# Substitutions in an antibody Fv against a Fusarium A/B barrel protein

Our target is a stress-response A/B barrel domain-containing protein from the Fusarium solani species complex.

Target sequence: MANRVHRITMFKMPSEADRAVLLEQYNKLSANQQKDGKPYILSMVVGAADEDARSQGYHFVSKTEFASMEDMKYYDEECKAHSDLKTTVKTLGVQGVLTIYFKPQAIGGIDNA

Starting Fv, numbered sequentially along each chain: VH: QVQLQQPGAELVMPGASVKLSCKASGYSFSVHWMHWVKQRPGEGLEWIGEILPYDGKTNDNQKFKGKATLTVDKSSSTAYMQLSSLTSEDSAVYYCARDLQIDDVPDGMDYWGQGTSVTVSS VL: DIQMTQSPSSLSASLGGKVTITCKASQDVFIFLAWYQHKPGKGPRLLIHYTSRLHPGIPSRFSGSGSGRDYSFSISNLEPVDIATYYCLQSSRGDTFGAGTKLELK

In silico complex, binder last:
Amino acid sequence: MANRVHRITMFKMPSEADRAVLLEQYNKLSANQQKDGKPYILSMVVGAADEDARSQGYHFVSKTEFASMEDMKYYDEECKAHSDLKTTVKTLGVQGVLTIYFKPQAIGGIDNA
Amino acid sequence: QVQLQQPGAELVMPGASVKLSCKASGYSFSVHWMHWVKQRPGEGLEWIGEILPYDGKTNDNQKFKGKATLTVDKSSSTAYMQLSSLTSEDSAVYYCARDLQIDDVPDGMDYWGQGTSVTVSS
Amino acid sequence: DIQMTQSPSSLSASLGGKVTITCKASQDVFIFLAWYQHKPGKGPRLLIHYTSRLHPGIPSRFSGSGSGRDYSFSISNLEPVDIATYYCLQSSRGDTFGAGTKLELK
Repeated sequence: MANRVHRITMFKMPSEADRAVLLEQYNKLSANQQKDGKPYILSMVVGAADEDARSQGYHFVSKTEFASMEDMKYYDEECKAHSDLKTTVKTLGVQGVLTIYFKPQAIGGIDNA
Repeated sequence: QVQLQQPGAELVMPGASVKLSCKASGYSFSVHWMHWVKQRPGEGLEWIGEILPYDGKTNDNQKFKGKATLTVDKSSSTAYMQLSSLTSEDSAVYYCARDLQIDDVPDGMDYWGQGTSVTVSS
Repeated sequence: DIQMTQSPSSLSASLGGKVTITCKASQDVFIFLAWYQHKPGKGPRLLIHYTSRLHPGIPSRFSGSGSGRDYSFSISNLEPVDIATYYCLQSSRGDTFGAGTKLELK
């Protein structure tokens, strides 16, 4: 749990219709993702950004967690469900993307105590 | 290591068809889009289209509709492009290139073949 | 169709010098702009993607910048191995290459 790789991808995507399509693709990703026939993405939380000037034009966020860097590499390079999502993203009005990943250095909050 | 192997040259007759091959190795062929690019002598690069080997879906440059047909053979990890009704305008070097897929979005082409030189005889 | 206007079409420079090449898109291509090096008899080589991100293994003397419709690419400390033709590529809507810039040494 504490050794997970956390990944955040944010999209600049001004079309609400396009964001709805992207959300459906993440639902399909959650249902179909597998490595050696088994689910391997430990957590996935996805949503449209609420309006806020601090968002700097980002409209959509996906947060995923993996057991290892090897699993994140599999997600990017070998996962068929993720490839299907990328295919659909090519058809959407993406105007920017930011991806970061990290291992937790501090963990907190009431639910993680 | 990623490699894309193409034959060096093809000499073909006007009006004929040719099927160009691109044999991939060193990565998961089925889940990476494969691009095809044309370069005529003394000219720049021109995108033809791309194919996803997993299901054979394509995105094509409308300019090449009816000229270029993209296919794959997953069992041999080989992408193909058939050029039909060849004319002198089709004499060019043709490259295959792998889509760079390191984010949740497409991101260009990272590995290229050495190209196949197609000469339509005069 | 997005059109890419690349300038200049050819360029002469001295070893150790710096050159800059530009691409202007017919419409906003946001961050989806890449730069390629192409030498005769070889496949093109990706140098920069996402406007300014060096591809792994590419020397830091290569750089890119830009936004909207206007993008620039520079090579510092020119070396003989940099003699090539350089292309931009937009991938925002389909894929469109610039016409290329042929780099020669003085």

Every structure and every change in binding here is a computational prediction, and none has been checked by experiment.

## VL F32L

We begin in CDR-L1 with VL F32L, which is predicted to bind more loosely than the starting design, our baseline. The original Phe32 rests against Val94 in a target loop. With leucine, the model cannot place the antibody reliably, so we have no new contacts to inspect. Leucine is still hydrophobic, but perhaps lacks the reach and flat face of a ring.

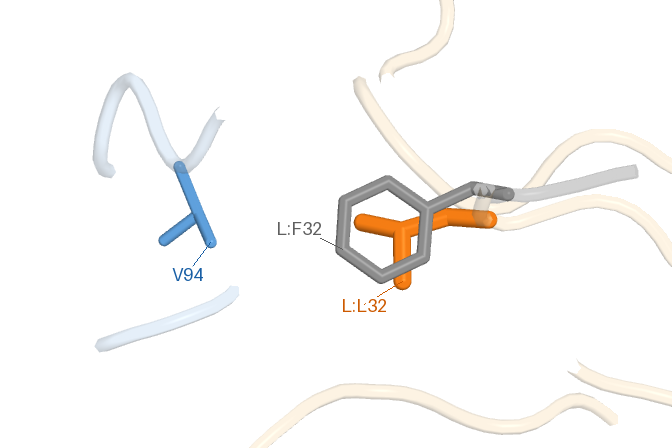
VL F32L near target Val94, with the old side chain in gray, the new one in orange and the target in blue. These views use one predicted model apiece and draw its polar contacts as dashes; the text follows the consensus of the predictions, so the two can differ.

## VL F32Y

With VL F32Y, the binder is predicted to hold the target more firmly. Tyr32 keeps the Val94 contact, adds packing against target Lys90 and Leu92, and hydrogen-bonds to the backbone of Val89 and Leu92. Elsewhere, VH Asp104 gains a hydrogen bond to target Thr9.

Why might tyrosine suit this spot? Where a helix gives way to a loop, backbone groups are often free to meet a hydroxyl, while the ring goes on packing. This mutant becomes the baseline.

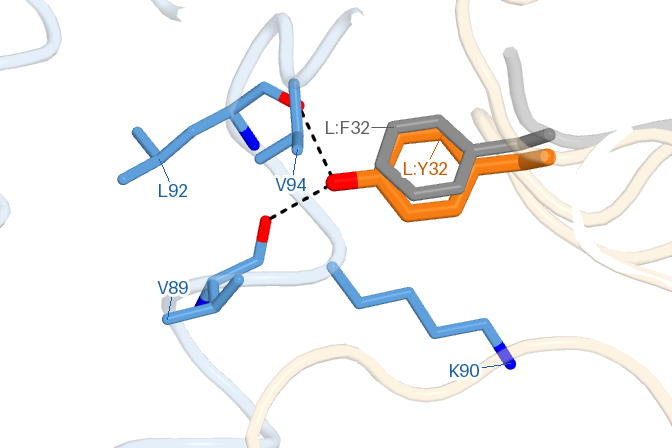
VL F32Y with target Val89, Lys90, Leu92 and Val94, the old binder laid onto the new pose.

## VH P106L

Introducing VH P106L into CDR-H3 leaves predicted affinity about where it was. Pro106 touches Lys86 on the target helix, and leucine extends that contact to Thr87 and Lys90. But VH Asp99 loses its salt bridge to Lys90, and VH Val105 comes away from target Phe11 and Val94. The gains and losses may simply cancel, and we keep proline.

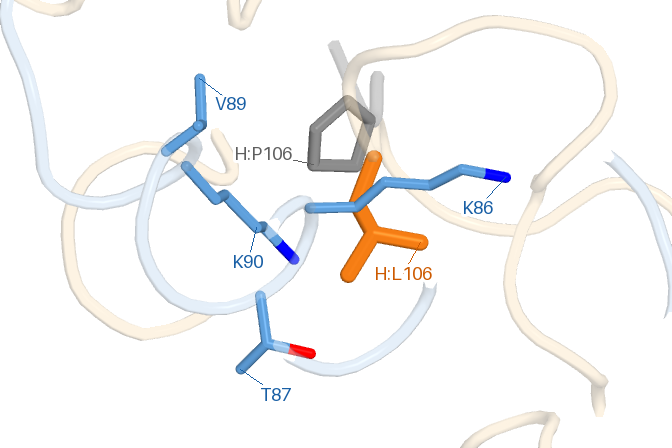
VH P106L with target Lys86, Thr87, Val89 and Lys90.

## VH Y54G

Modeling suggests that the binder retains its affinity with VH Y54G. Tyr54, in CDR-H2, lies against target Lys80, whereas glycine makes no lasting contact. An aromatic ring can pack well along a lysine's hydrocarbon stem, but in this design that seems to add little. The baseline keeps Tyr54.

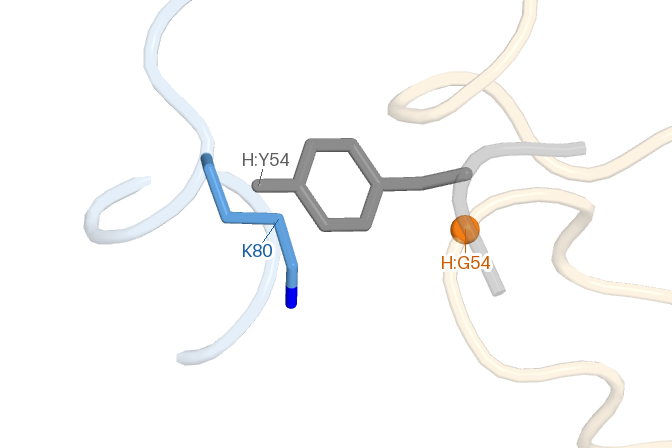
VH Y54G near target Lys80.

## VH V31K

Next is VH V31K, predicted to be a far looser binder than the baseline. Val31, in CDR-H1, sits against target Glu78 and Lys80, and its backbone hydrogen-bonds to Ser83. You might expect lysine to pair with the glutamate, yet no trustworthy pose emerges. A long, charged side chain may be too much for a space that fits valine, especially beside Lys80. Valine stays.

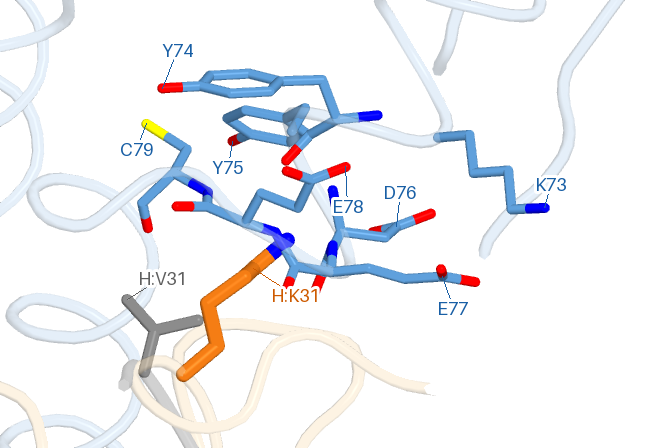
VH V31K laid onto the earlier design's pose, with target residues Lys73 through Cys79.

## VL R53L

With VL R53L, the binder is expected to hold the target far less firmly. Arg53, in CDR-L2, hydrogen-bonds to the backbone of Val97 on a target strand. Leucine's shorter, nonpolar side chain cannot do that, and the mutant's placement is uncertain. The missing bond is a plausible contributor, though it may not explain so large a drop. We keep arginine.

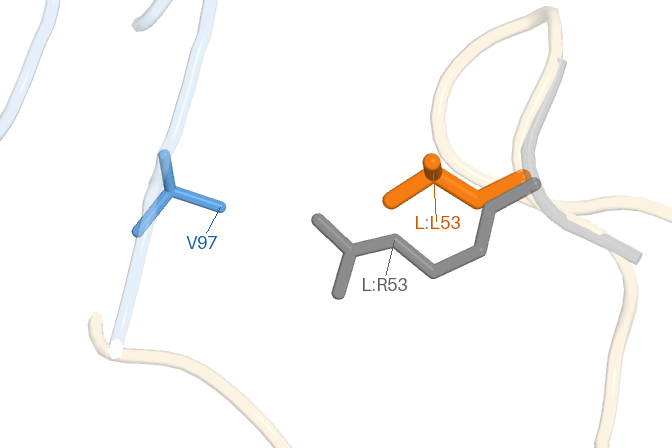
VL R53L laid onto the earlier design's pose, with target Val97.

## VL Y32T

Introducing VL Y32T lowers predicted affinity. Threonine has a hydroxyl too, but it keeps none of tyrosine's packing or backbone hydrogen bonds. Other contacts rearrange: VH Glu50 gains a salt bridge to target Lys90, for example, while VH Asp104 loses its bond to Thr9.

Taken with leucine and phenylalanine, this suggests that the position wants a ring, and that a hydroxyl helps when the ring carries it out to the target. Tyr32 remains.

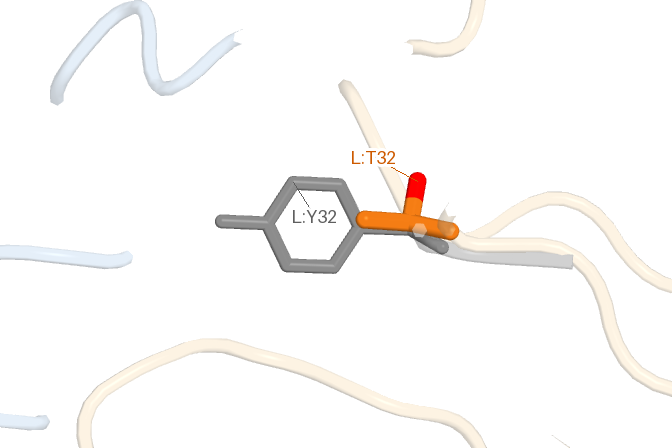
VL Y32T, the old binder laid onto the new pose, with no target residue close enough to be drawn.

## VH I102G

For VH I102G, modeling suggests essentially unchanged affinity. Ile102, in CDR-H3, only grazes target Lys86, and glycine is similarly marginal beside Asp76 and Lys86. A hydrophobic side chain that buries so little probably has little to contribute. The baseline stays as it is.

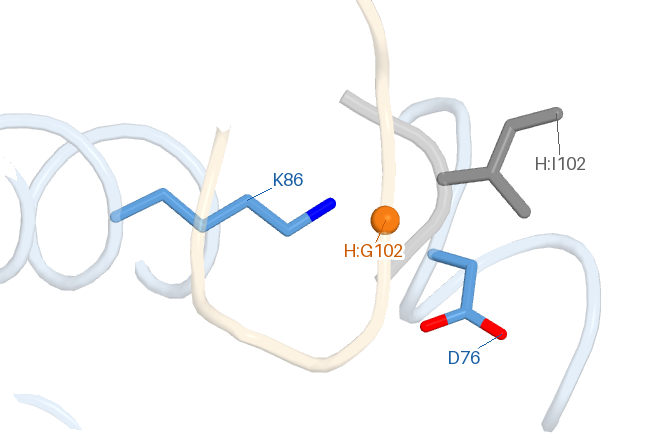
VH I102G with target Asp76 and Lys86.

## VH W33Y

The VH W33Y mutant is predicted to bind more loosely than the baseline. Trp33, in CDR-H1, both packs against and hydrogen-bonds to Thr87 on the target helix. Tyrosine keeps the packing without the bond, and the salt bridge to target Lys90 passes from VH Asp99 to VH Glu50. Tryptophan's larger ring system and its NH appear to fit here in a way that tyrosine cannot copy, so we keep it.

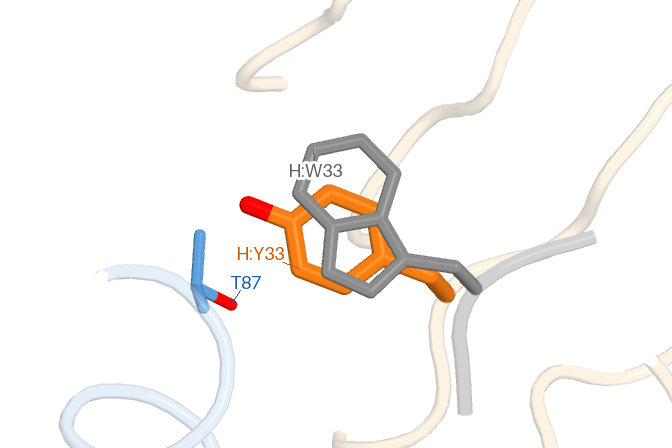
VH W33Y beside target Thr87.

## VH P106R

With VH P106R, the binder is predicted to grip the target more firmly. Where proline touches Lys86, arginine lies along Lys86, Thr87 and Lys90 and hydrogen-bonds to Thr87.

Leucine is a useful comparison. It packs on the same residues and gives up the same VH Asp99 and Val105 contacts, with no predicted gain. So arginine's polar tip probably makes the difference, despite the positive charge of Lys90 nearby. This is our new baseline.

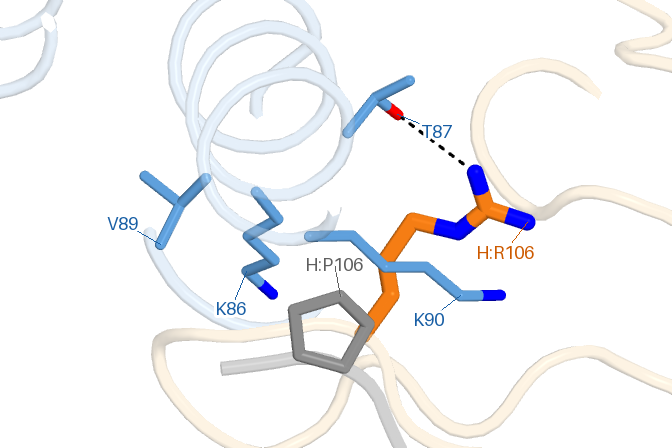
VH P106R with target Lys86, Thr87, Val89 and Lys90.

## VH Y54G in the Arg106 background

Introducing VH Y54G into this baseline lowers predicted affinity. The Lys80 contact disappears as before, but now VH Arg106 also loses its bond to target Thr87, and VL Ile31 leaves Gly96. VH Asp103 trades a backbone hydrogen bond with Lys86 for contacts with Val97 and Thr99.

The same substitution is neutral in one background and costly in another, perhaps because this pose depends more on support at Lys80. We keep Tyr54.

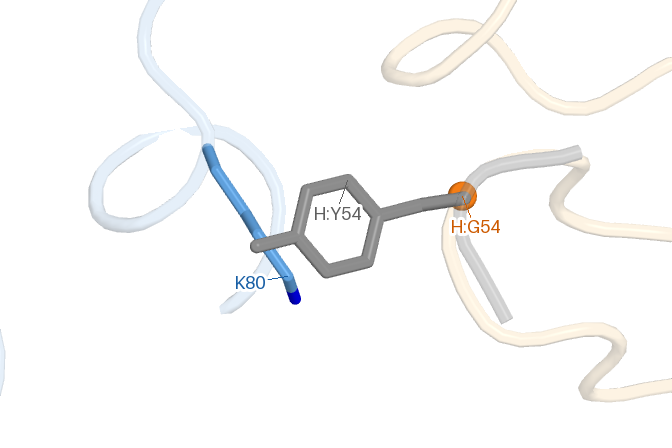
VH Y54G near target Lys80, in the design carrying VH Arg106.

## VH S28A and I102T

Modeling suggests that the binder gains affinity with VH S28A and I102T together. Ala28, in CDR-H1, packs against target Glu78 just as serine does. Thr102 settles against Glu77, where isoleucine only brushes Asp76 and Lys86. VH His32 switches from packing on Glu77 to bonding with its backbone, while VH Asp104 and Arg106 lose their bonds to target His82 and Thr87, respectively.

A smaller, polar residue at 102 may suit this acidic patch, but we cannot divide the credit between the substitutions. Both go into the baseline.

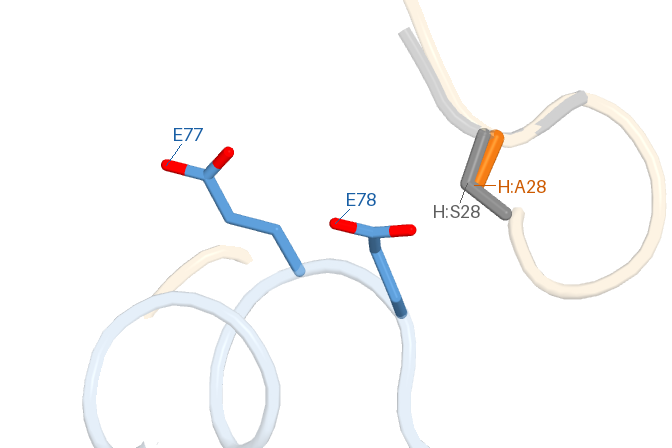
VH S28A with target Glu77 and Glu78.

## VH Y54S, V105L and D107G

The mutant combining VH Y54S, V105L and D107G is expected to be a tighter binder than the baseline, and its pose shifts. Ser54 still touches target Lys80. Val105 packs against Val89 and Val97, whereas Leu105 lies on Lys86 and Lys90, with a backbone hydrogen bond to Lys90. Asp107 only skims Lys90, and glycine has no stable contact.

Target Lys90 also gains packing from VH Trp33 and a salt bridge from VH Glu50, although VH Val31 and Gln101 lose their bonds to Ser83. Glycine may let CDR-H3 resettle around Lys90, but none of these substitutions is tested alone. We carry all three forward.

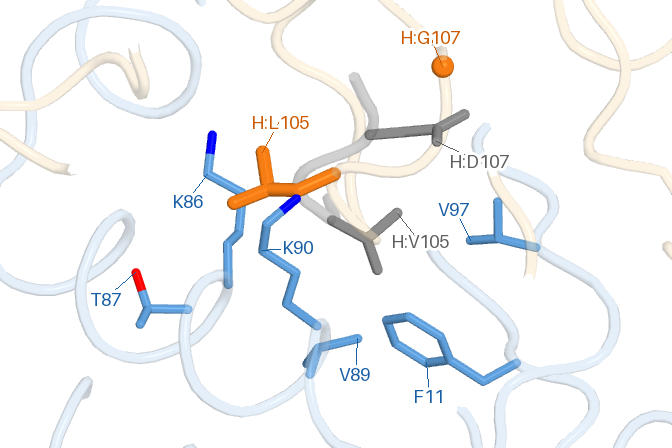
VH V105L and D107G with target Phe11, Lys86, Thr87, Val89, Lys90 and Val97.

## VH W33D

With VH W33D, the binder is predicted to hold the target far less firmly. Trp33 now packs against Thr87 and Lys90 while hydrogen-bonding to Thr87. Aspartate maintains no contact, even with a lysine in the neighborhood, and VH Leu105 loses its backbone bond to Lys90. As with tyrosine, the likely lesson is that tryptophan's size and hydrogen bonding are hard to replace. Trp33 stays.

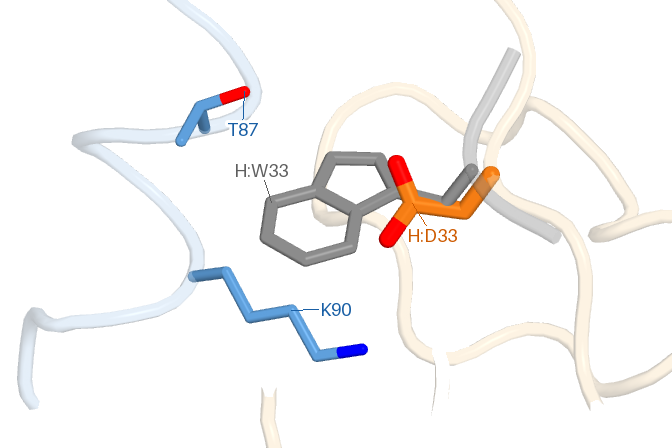
VH W33D with target Thr87 and Lys90.

## What this target wants from a binder

The best design carries VL F32Y with VH S28A, Y54S, I102T, V105L, P106R and D107G. It has a confidently modeled interface and is predicted to bind far better than the starting Fv.

Final sequence: VH: QVQLQQPGAELVMPGASVKLSCKASGYAFSVHWMHWVKQRPGEGLEWIGEILPSDGKTNDNQKFKGKATLTVDKSSSTAYMQLSSLTSEDSAVYYCARDLQTDDLRGGMDYWGQGTSVTVSS VL: DIQMTQSPSSLSASLGGKVTITCKASQDVFIYLAWYQHKPGKGPRLLIHYTSRLHPGIPSRFSGSGSGRDYSFSISNLEPVDIATYYCLQSSRGDTFGAGTKLELK

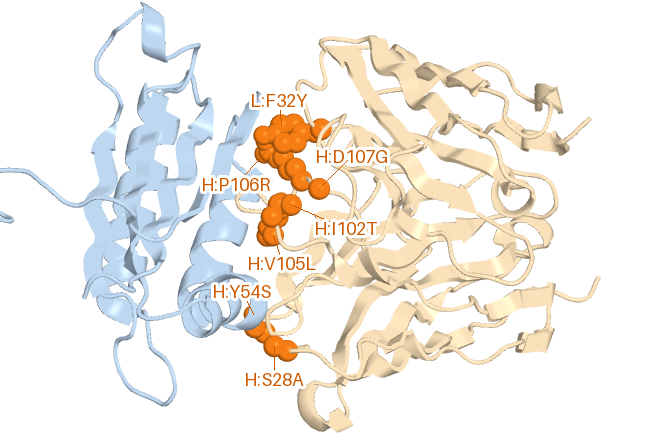
The whole final complex, with the target in pale blue, the binder in pale orange and the side chains that differ from the start as orange spheres.

Along the target's helical face, the predictions favor tryptophan at VH 33 against Thr87 and Lys90, with VH Leu105 and Glu50 also engaging Lys90. They favor compact valine at VH 31, and some side chain at VH 54 to touch Lys80, where serine serves in the final combination.

At the neighboring loop and strand, they favor long side chains that both pack and bond to backbone. In the final pose, VL Tyr32 packs on target Val94 and Gln95 and bonds to Gly96, while VH Arg106 packs on Val94 and bonds to Lys90 and Leu92. These partners change along the way, so the kind of side chain seems to matter more than any one bond. Arginine is also preferred to leucine at VL 53, although it is not among the final contacts.

The predictions argue against giving up the ring at VL 32 or the tryptophan at VH 33, and against adding a charge, as with VH Lys31 or Asp33, just because an opposite one lies nearby. They also warn that a side chain that is dispensable in one design may be needed in the next.